Designing a minibinder for an FCP1 homology domain

A protein surface that mixes oily and charged side chains poses an awkward chemical problem. Covering nonpolar groups is generally favourable, but it can also strip water from nearby charges, which then need new partners. The site considered here, on an FCP1 homology domain-containing protein from Nitrospirota, is such a surface, with leucine, valine and aromatic rings alongside acidic and basic residues.

The target sequence was: MKTVPILFHDIDGVLFGDYAGEFQLRPGVKSWLAWAHEHFELVWLTSWESERIKTLLKVLYCEKFRPDEDPPVFHHANWTKLENKVAWVQQAVQKLNGREWFWIDDDIGKFEPEIEAAGIPLTRCIQANPAGQDELTVIQSVLARRLAGLGTNVDGPEKDRAA

The starting design, an 83-residue minibinder, was: SGKYLDRFTDEQKDRFFSLLLRLVRDDEDEDAARRFRELLQAVLGEYAGSSEAWEDILRNMWPGIDEDSFQEMMNILRARFGN

All structures and binding outcomes here were computed, and none has been checked by experiment. In the starting model, the binder's first helix supplied much of the interface, joined by its second helix, a loop and its fourth helix. In each round a script made one substitution in the template, meaning the best design so far.

Round 1 flagged Trp62Leu, in the binder's loop, for a predicted gain in affinity. The tryptophan had rested against the target's Val59 and Cys62, and the smaller leucine touched the same residues. Both side chains suit a nonpolar surface, and the contacts did not explain the preference. Leu62 entered the template.

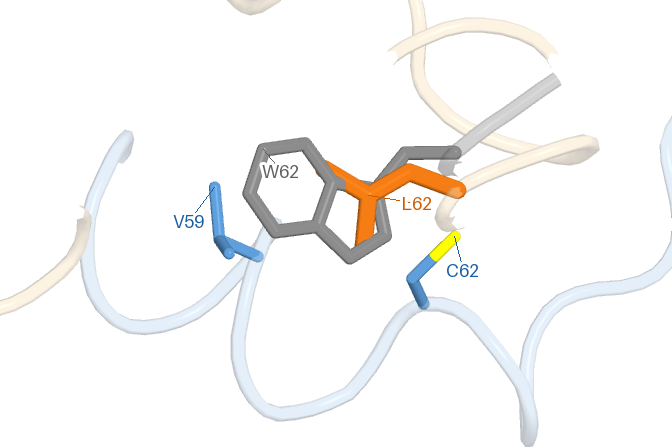
Trp62Leu is shown beside target Val59 and Cys62, with the old side chain in gray, the new one in orange and the target's residues in blue. Each close-up shows one of several predicted models, with close polar atoms joined by dashes; the discussion ignores those that don't recur across predictions.

When round 2 introduced Asp66Gln in the same loop, the prediction was looser binding. The aspartate had formed a salt bridge with target Lys58, whereas the neutral glutamine offered a hydrogen bond. Binder Asp68 picked up a salt bridge to that lysine, but this apparently did not make up the difference. The template kept Asp66.

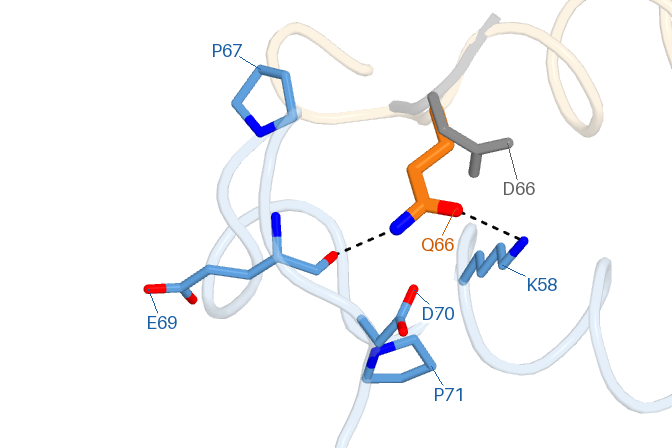
Asp66Gln is shown with target Lys58, Pro67, Glu69, Asp70 and Pro71.

With Leu62Ala in place in round 3, modelled binding fell. Leucine had reached from the loop to both Val59 and Cys62 of the target, while alanine touched only the cysteine. A methyl group was probably too short to cover this nonpolar patch, and Leu62 stayed.

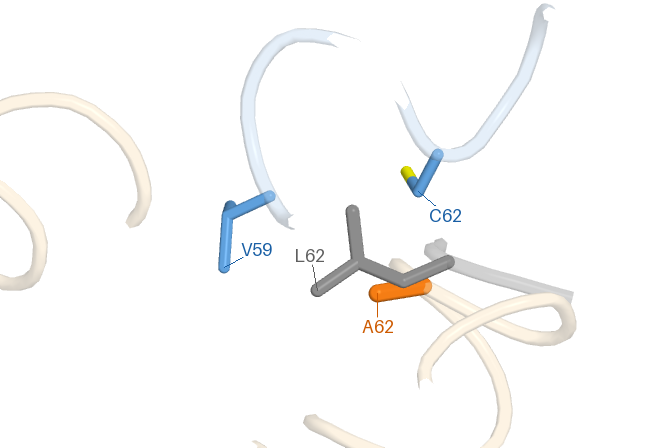
Leu62Ala is shown beside target Val59 and Cys62.

Round 4 flagged Arg15Thr, in the first helix, for a large predicted loss of affinity. The arginine had made a salt bridge with target Glu22, but the short, uncharged threonine found no lasting partner. Binder Arg22 also lost its bridge to Glu22, and binder Ser18 lost its hydrogen bond to the backbone of target Leu25. Although binder Phe17 gained a contact with target Glu63, the pattern suggested that Arg15 had steadied a wider polar network. The substitution was dropped.

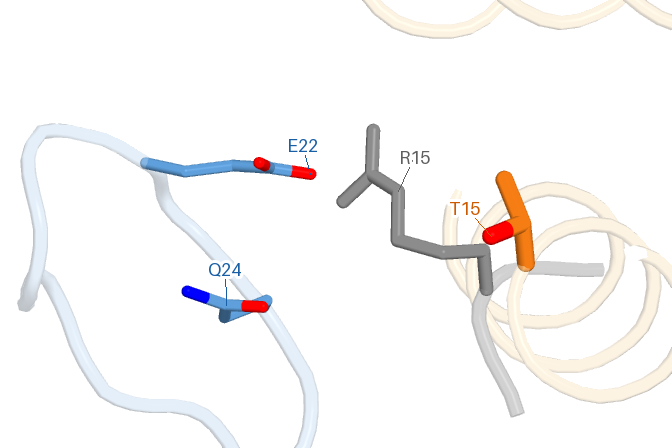
Arg15Thr is shown with target Glu22 and Gln24.

Introducing Leu21Phe in round 5 led to much looser predicted binding. From the first helix, the leucine had nestled among target Phe16, Leu25, Val59 and Leu60. Phenylalanine kept those neighbours and added Leu56, so the contacts alone did not account for the drop. The rigid, bulkier ring may have fitted this hydrophobic pocket poorly. Leu21 remained in the template.

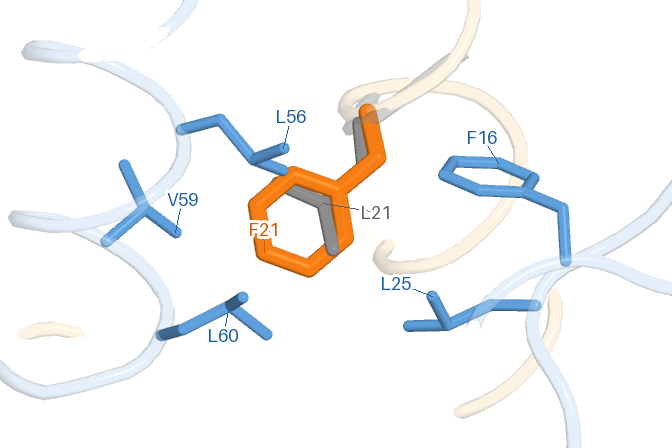
Leu21Phe is shown among target Phe16, Leu25, Leu56, Val59 and Leu60.

With Arg22Ala in the first helix in round 6, computed binding fell steeply. This arginine had lain against target Phe16 and Phe23, formed a salt bridge with Glu22 and donated a hydrogen bond to the Phe23 backbone. Alanine only grazed Phe16, and binder Leu21 lost touch with that ring. Arginine seemed to suit the spot because its long side chain could cover aromatic surface while its tip satisfied polar groups. It was retained.

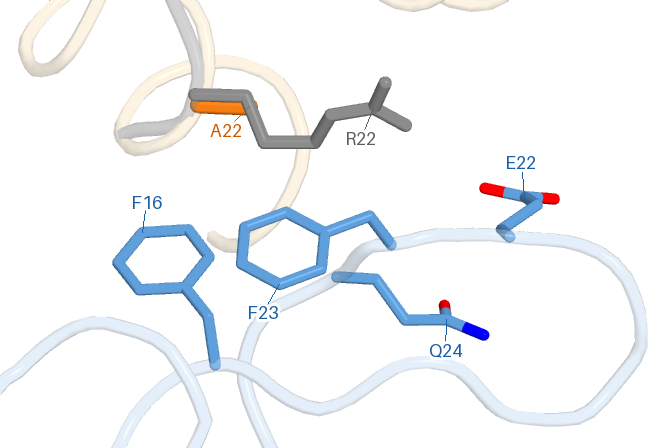
Arg22Ala is shown with target Phe16, Glu22, Phe23 and Gln24.

In round 7, the flag on Ile65Lys was a predicted loss of affinity. The loop isoleucine had leaned on target Lys58, Val59 and Cys62. Lysine made no persistent contact, and the neighbouring salt bridge from binder Asp66 to Lys58 disappeared. A positive charge was probably unwelcome beside both a nonpolar patch and another lysine, and the template did not change.

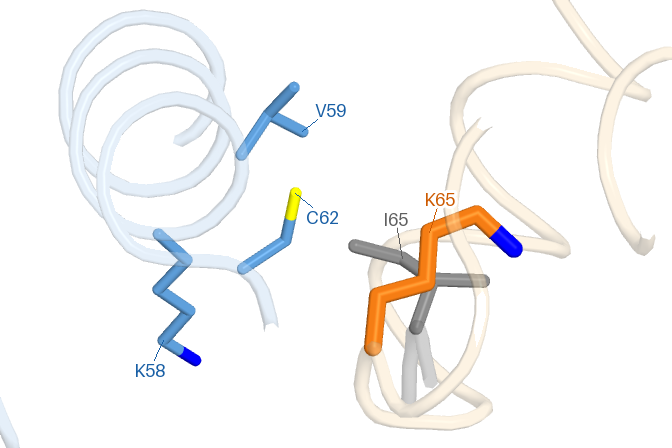
Ile65Lys is shown beside target Lys58, Val59 and Cys62.

When round 8 brought Phe17Glu into the first helix, the model pointed to tighter binding. Phenylalanine had touched target Leu25, Lys30, Val59 and Leu60. Glutamate kept the contact with Val59 and formed a salt bridge with Lys30. Nearby, binder Leu21 lost touch with target Phe16 and Leu25, and binder Val24 exchanged target Leu56 for Arg52. Pairing with the lysine at the rim of the hydrophobic patch was apparently worth more than the nonpolar contact given up. Glu17 joined Leu62 in the template.

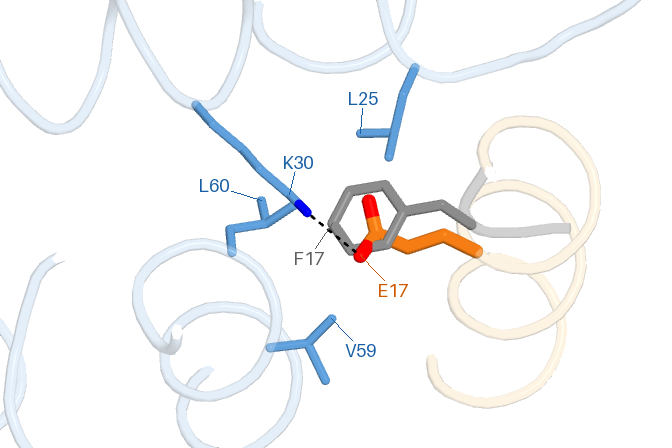
Phe17Glu is shown with target Leu25, Lys30, Val59 and Leu60.

With Arg35Ala in place in round 9, predicted binding fell. The arginine had reached from the second helix to lie along target Glu22 and pair with its charge, whereas alanine had no stable contact. Binder Arg22 lost its own bridge to Glu22, and binder Arg25 came away from target Phe23. These losses may have contributed to the decline, and Arg35 was kept.

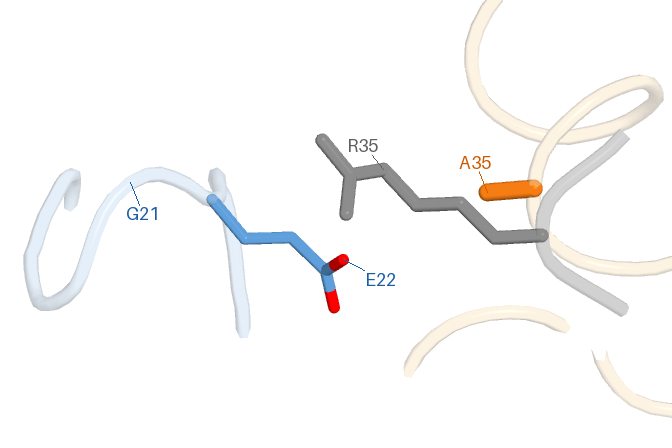
Arg35Ala is shown beside target Gly21 and Glu22.

Round 10 flagged the loop substitution Asp66Trp as making little difference to predicted affinity. The salt bridge to target Lys58 was gone, but tryptophan still lay against that lysine and also reached target Cys62 and Pro71. The broader coverage plausibly repaid the lost charge pair in a way that glutamine had not. With no clear gain, the template kept Asp66.

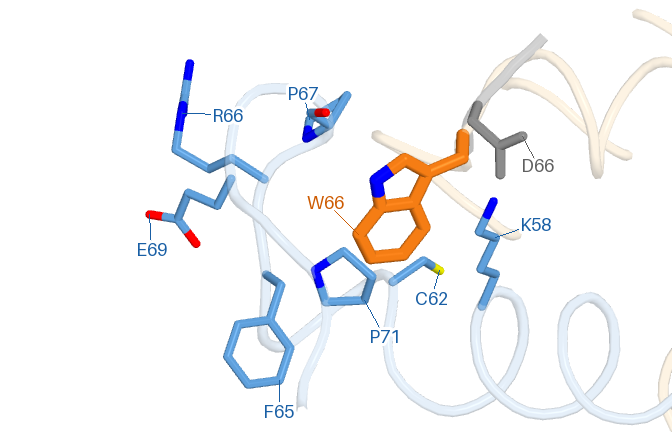
Asp66Trp is shown with nearby target residues, including Lys58, Cys62, Phe65 and Pro71.

When round 11 introduced Arg35Ser in the second helix, computed binding held steady. Like alanine, serine had no lasting hold on the target, and it likewise cost binder Arg22 its bridge to target Glu22 and binder Arg25 its contact with target Phe23. The contacts therefore did not explain why serine was tolerated and alanine was not, and the Arg35 salt bridge could not be called essential. The template was left alone.

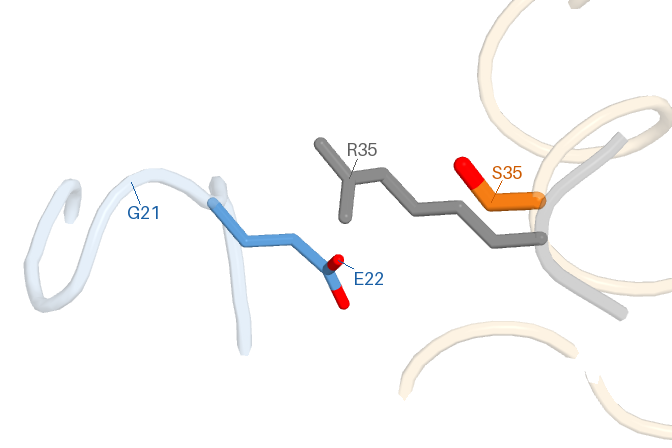
Arg35Ser is shown beside target Gly21 and Glu22.

With Leu62Trp restoring the original loop residue in round 12, predicted binding rose. Tryptophan covered target Val59 and Cys62 just as leucine had, and binder Ser69 gained a contact with target Thr55. This reversed the preference of round 1. The only difference in background was Glu17 in place of Phe17, so the better choice at binder position 62 may have depended on position 17, although the contacts offered no clear mechanism. Trp62 was carried forward with Glu17.

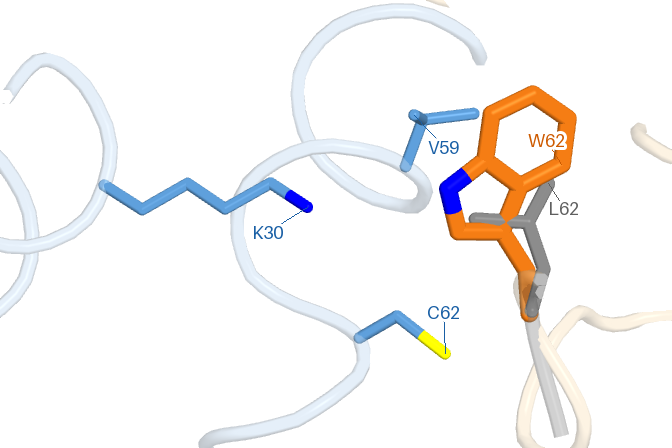
Leu62Trp is shown with target Lys30, Val59 and Cys62.

Round 13 flagged Leu21Val, in the first helix, for a large loss of modelled affinity. Leucine had been touching target Leu56, Val59 and Leu60. Valine gave up Leu60 and picked up Phe16 and Leu25, while binder Ser69 and Met73 both came away from target Thr55. Valine is shorter and less comfortable in a helix, and either property could have mattered. Together with the phenylalanine result, this suggested that the pocket needed leucine's shape as well as its oiliness. Leu21 stayed.

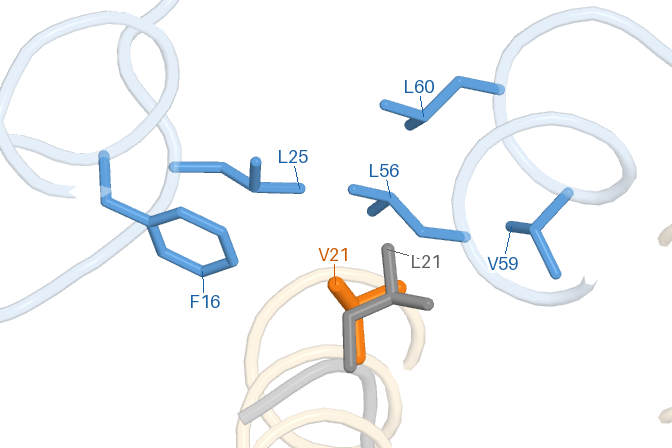
Leu21Val is shown among target Phe16, Leu25, Leu56, Val59 and Leu60.

Putting Ser69Phe into the fourth helix in round 14 gave looser predicted binding. Serine had sat against target Thr55, and the ring extended to Lys58 and Val59 as well. However, binder Ile65 lost its contacts with both of those residues, and binder Asp66 no longer rested against Lys58. The ring seemed to crowd its neighbours off surface they already covered, and it was not adopted.

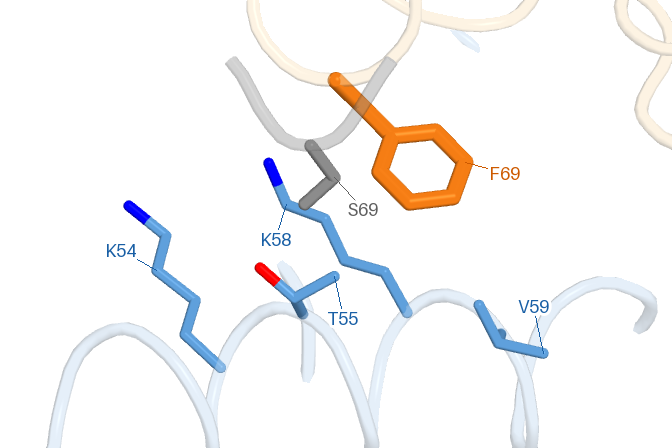
Ser69Phe is shown with target Lys54, Thr55, Lys58 and Val59.

With Arg25Pro in the first helix in round 15, computed binding fell sharply. The arginine had formed a salt bridge with target Asp12 and lain against Phe23 and Trp48, of which proline kept only Trp48. The binder shifted on the target, separating its Glu17 from Val59 and its Ile65 from Lys58, and breaking the bridge from its Arg22 to Glu22. Proline removes both the charge and a backbone hydrogen bond donor, so helix distortion may have compounded the lost contacts. The template kept Arg25.

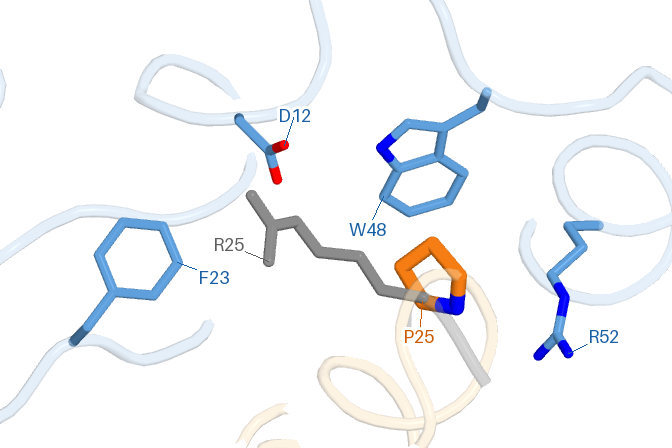
Arg25Pro is shown with target Asp12, Phe23, Trp48 and Arg52.

The best design overall was the template from round 12: SGKYLDRFTDEQKDRFESLLLRLVRDDEDEDAARRFRELLQAVLGEYAGSSEAWEDILRNMWPGIDEDSFQEMMNILRARFGN

Because binder position 62 had returned to tryptophan, this design differed from the start only by Phe17Glu. Its predicted binding was far better than that of the starting design, and its interface was modelled with confidence.

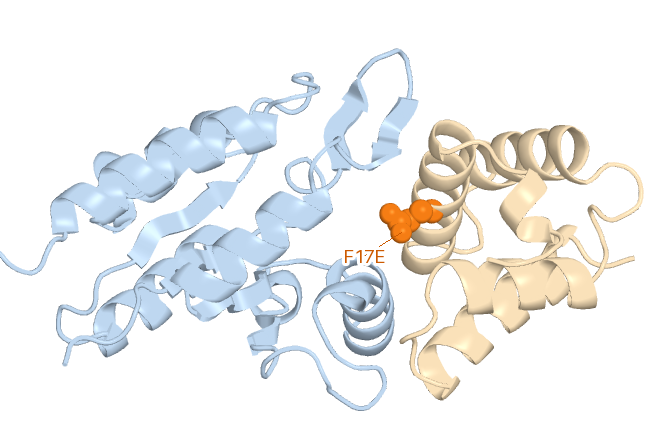
The whole final complex is shown with the target in pale blue, the binder in pale orange and the side chain changed by Phe17Glu as orange spheres.

For this target, the predictions favoured a closely fitted hydrophobic centre surrounded by matched charges, carried mostly by the binder's first helix. At the centre they preferred leucine at binder position 21, facing target Leu56, Val59 and Leu60. Around it they favoured arginines at positions 15 and 22 for target Glu22, arginine at 25 for target Asp12 and the nearby aromatic rings, and glutamate at 17 for target Lys30.

In the binder's loop, the models favoured a large nonpolar residue at 62, with tryptophan ahead once Glu17 was present, and isoleucine over lysine at 65. Position 66 accepted either aspartate or tryptophan against target Lys58, though glutamine did worse. In the supporting helices, position 35 accepted arginine or serine more readily than alanine, and position 69 did better with a small serine than with a bulky ring. The changes most strongly disfavoured by the predictions all lay in the first helix: altering the size and shape of Leu21, trading Arg15 or Arg22 for a short neutral residue, and replacing Arg25 with proline.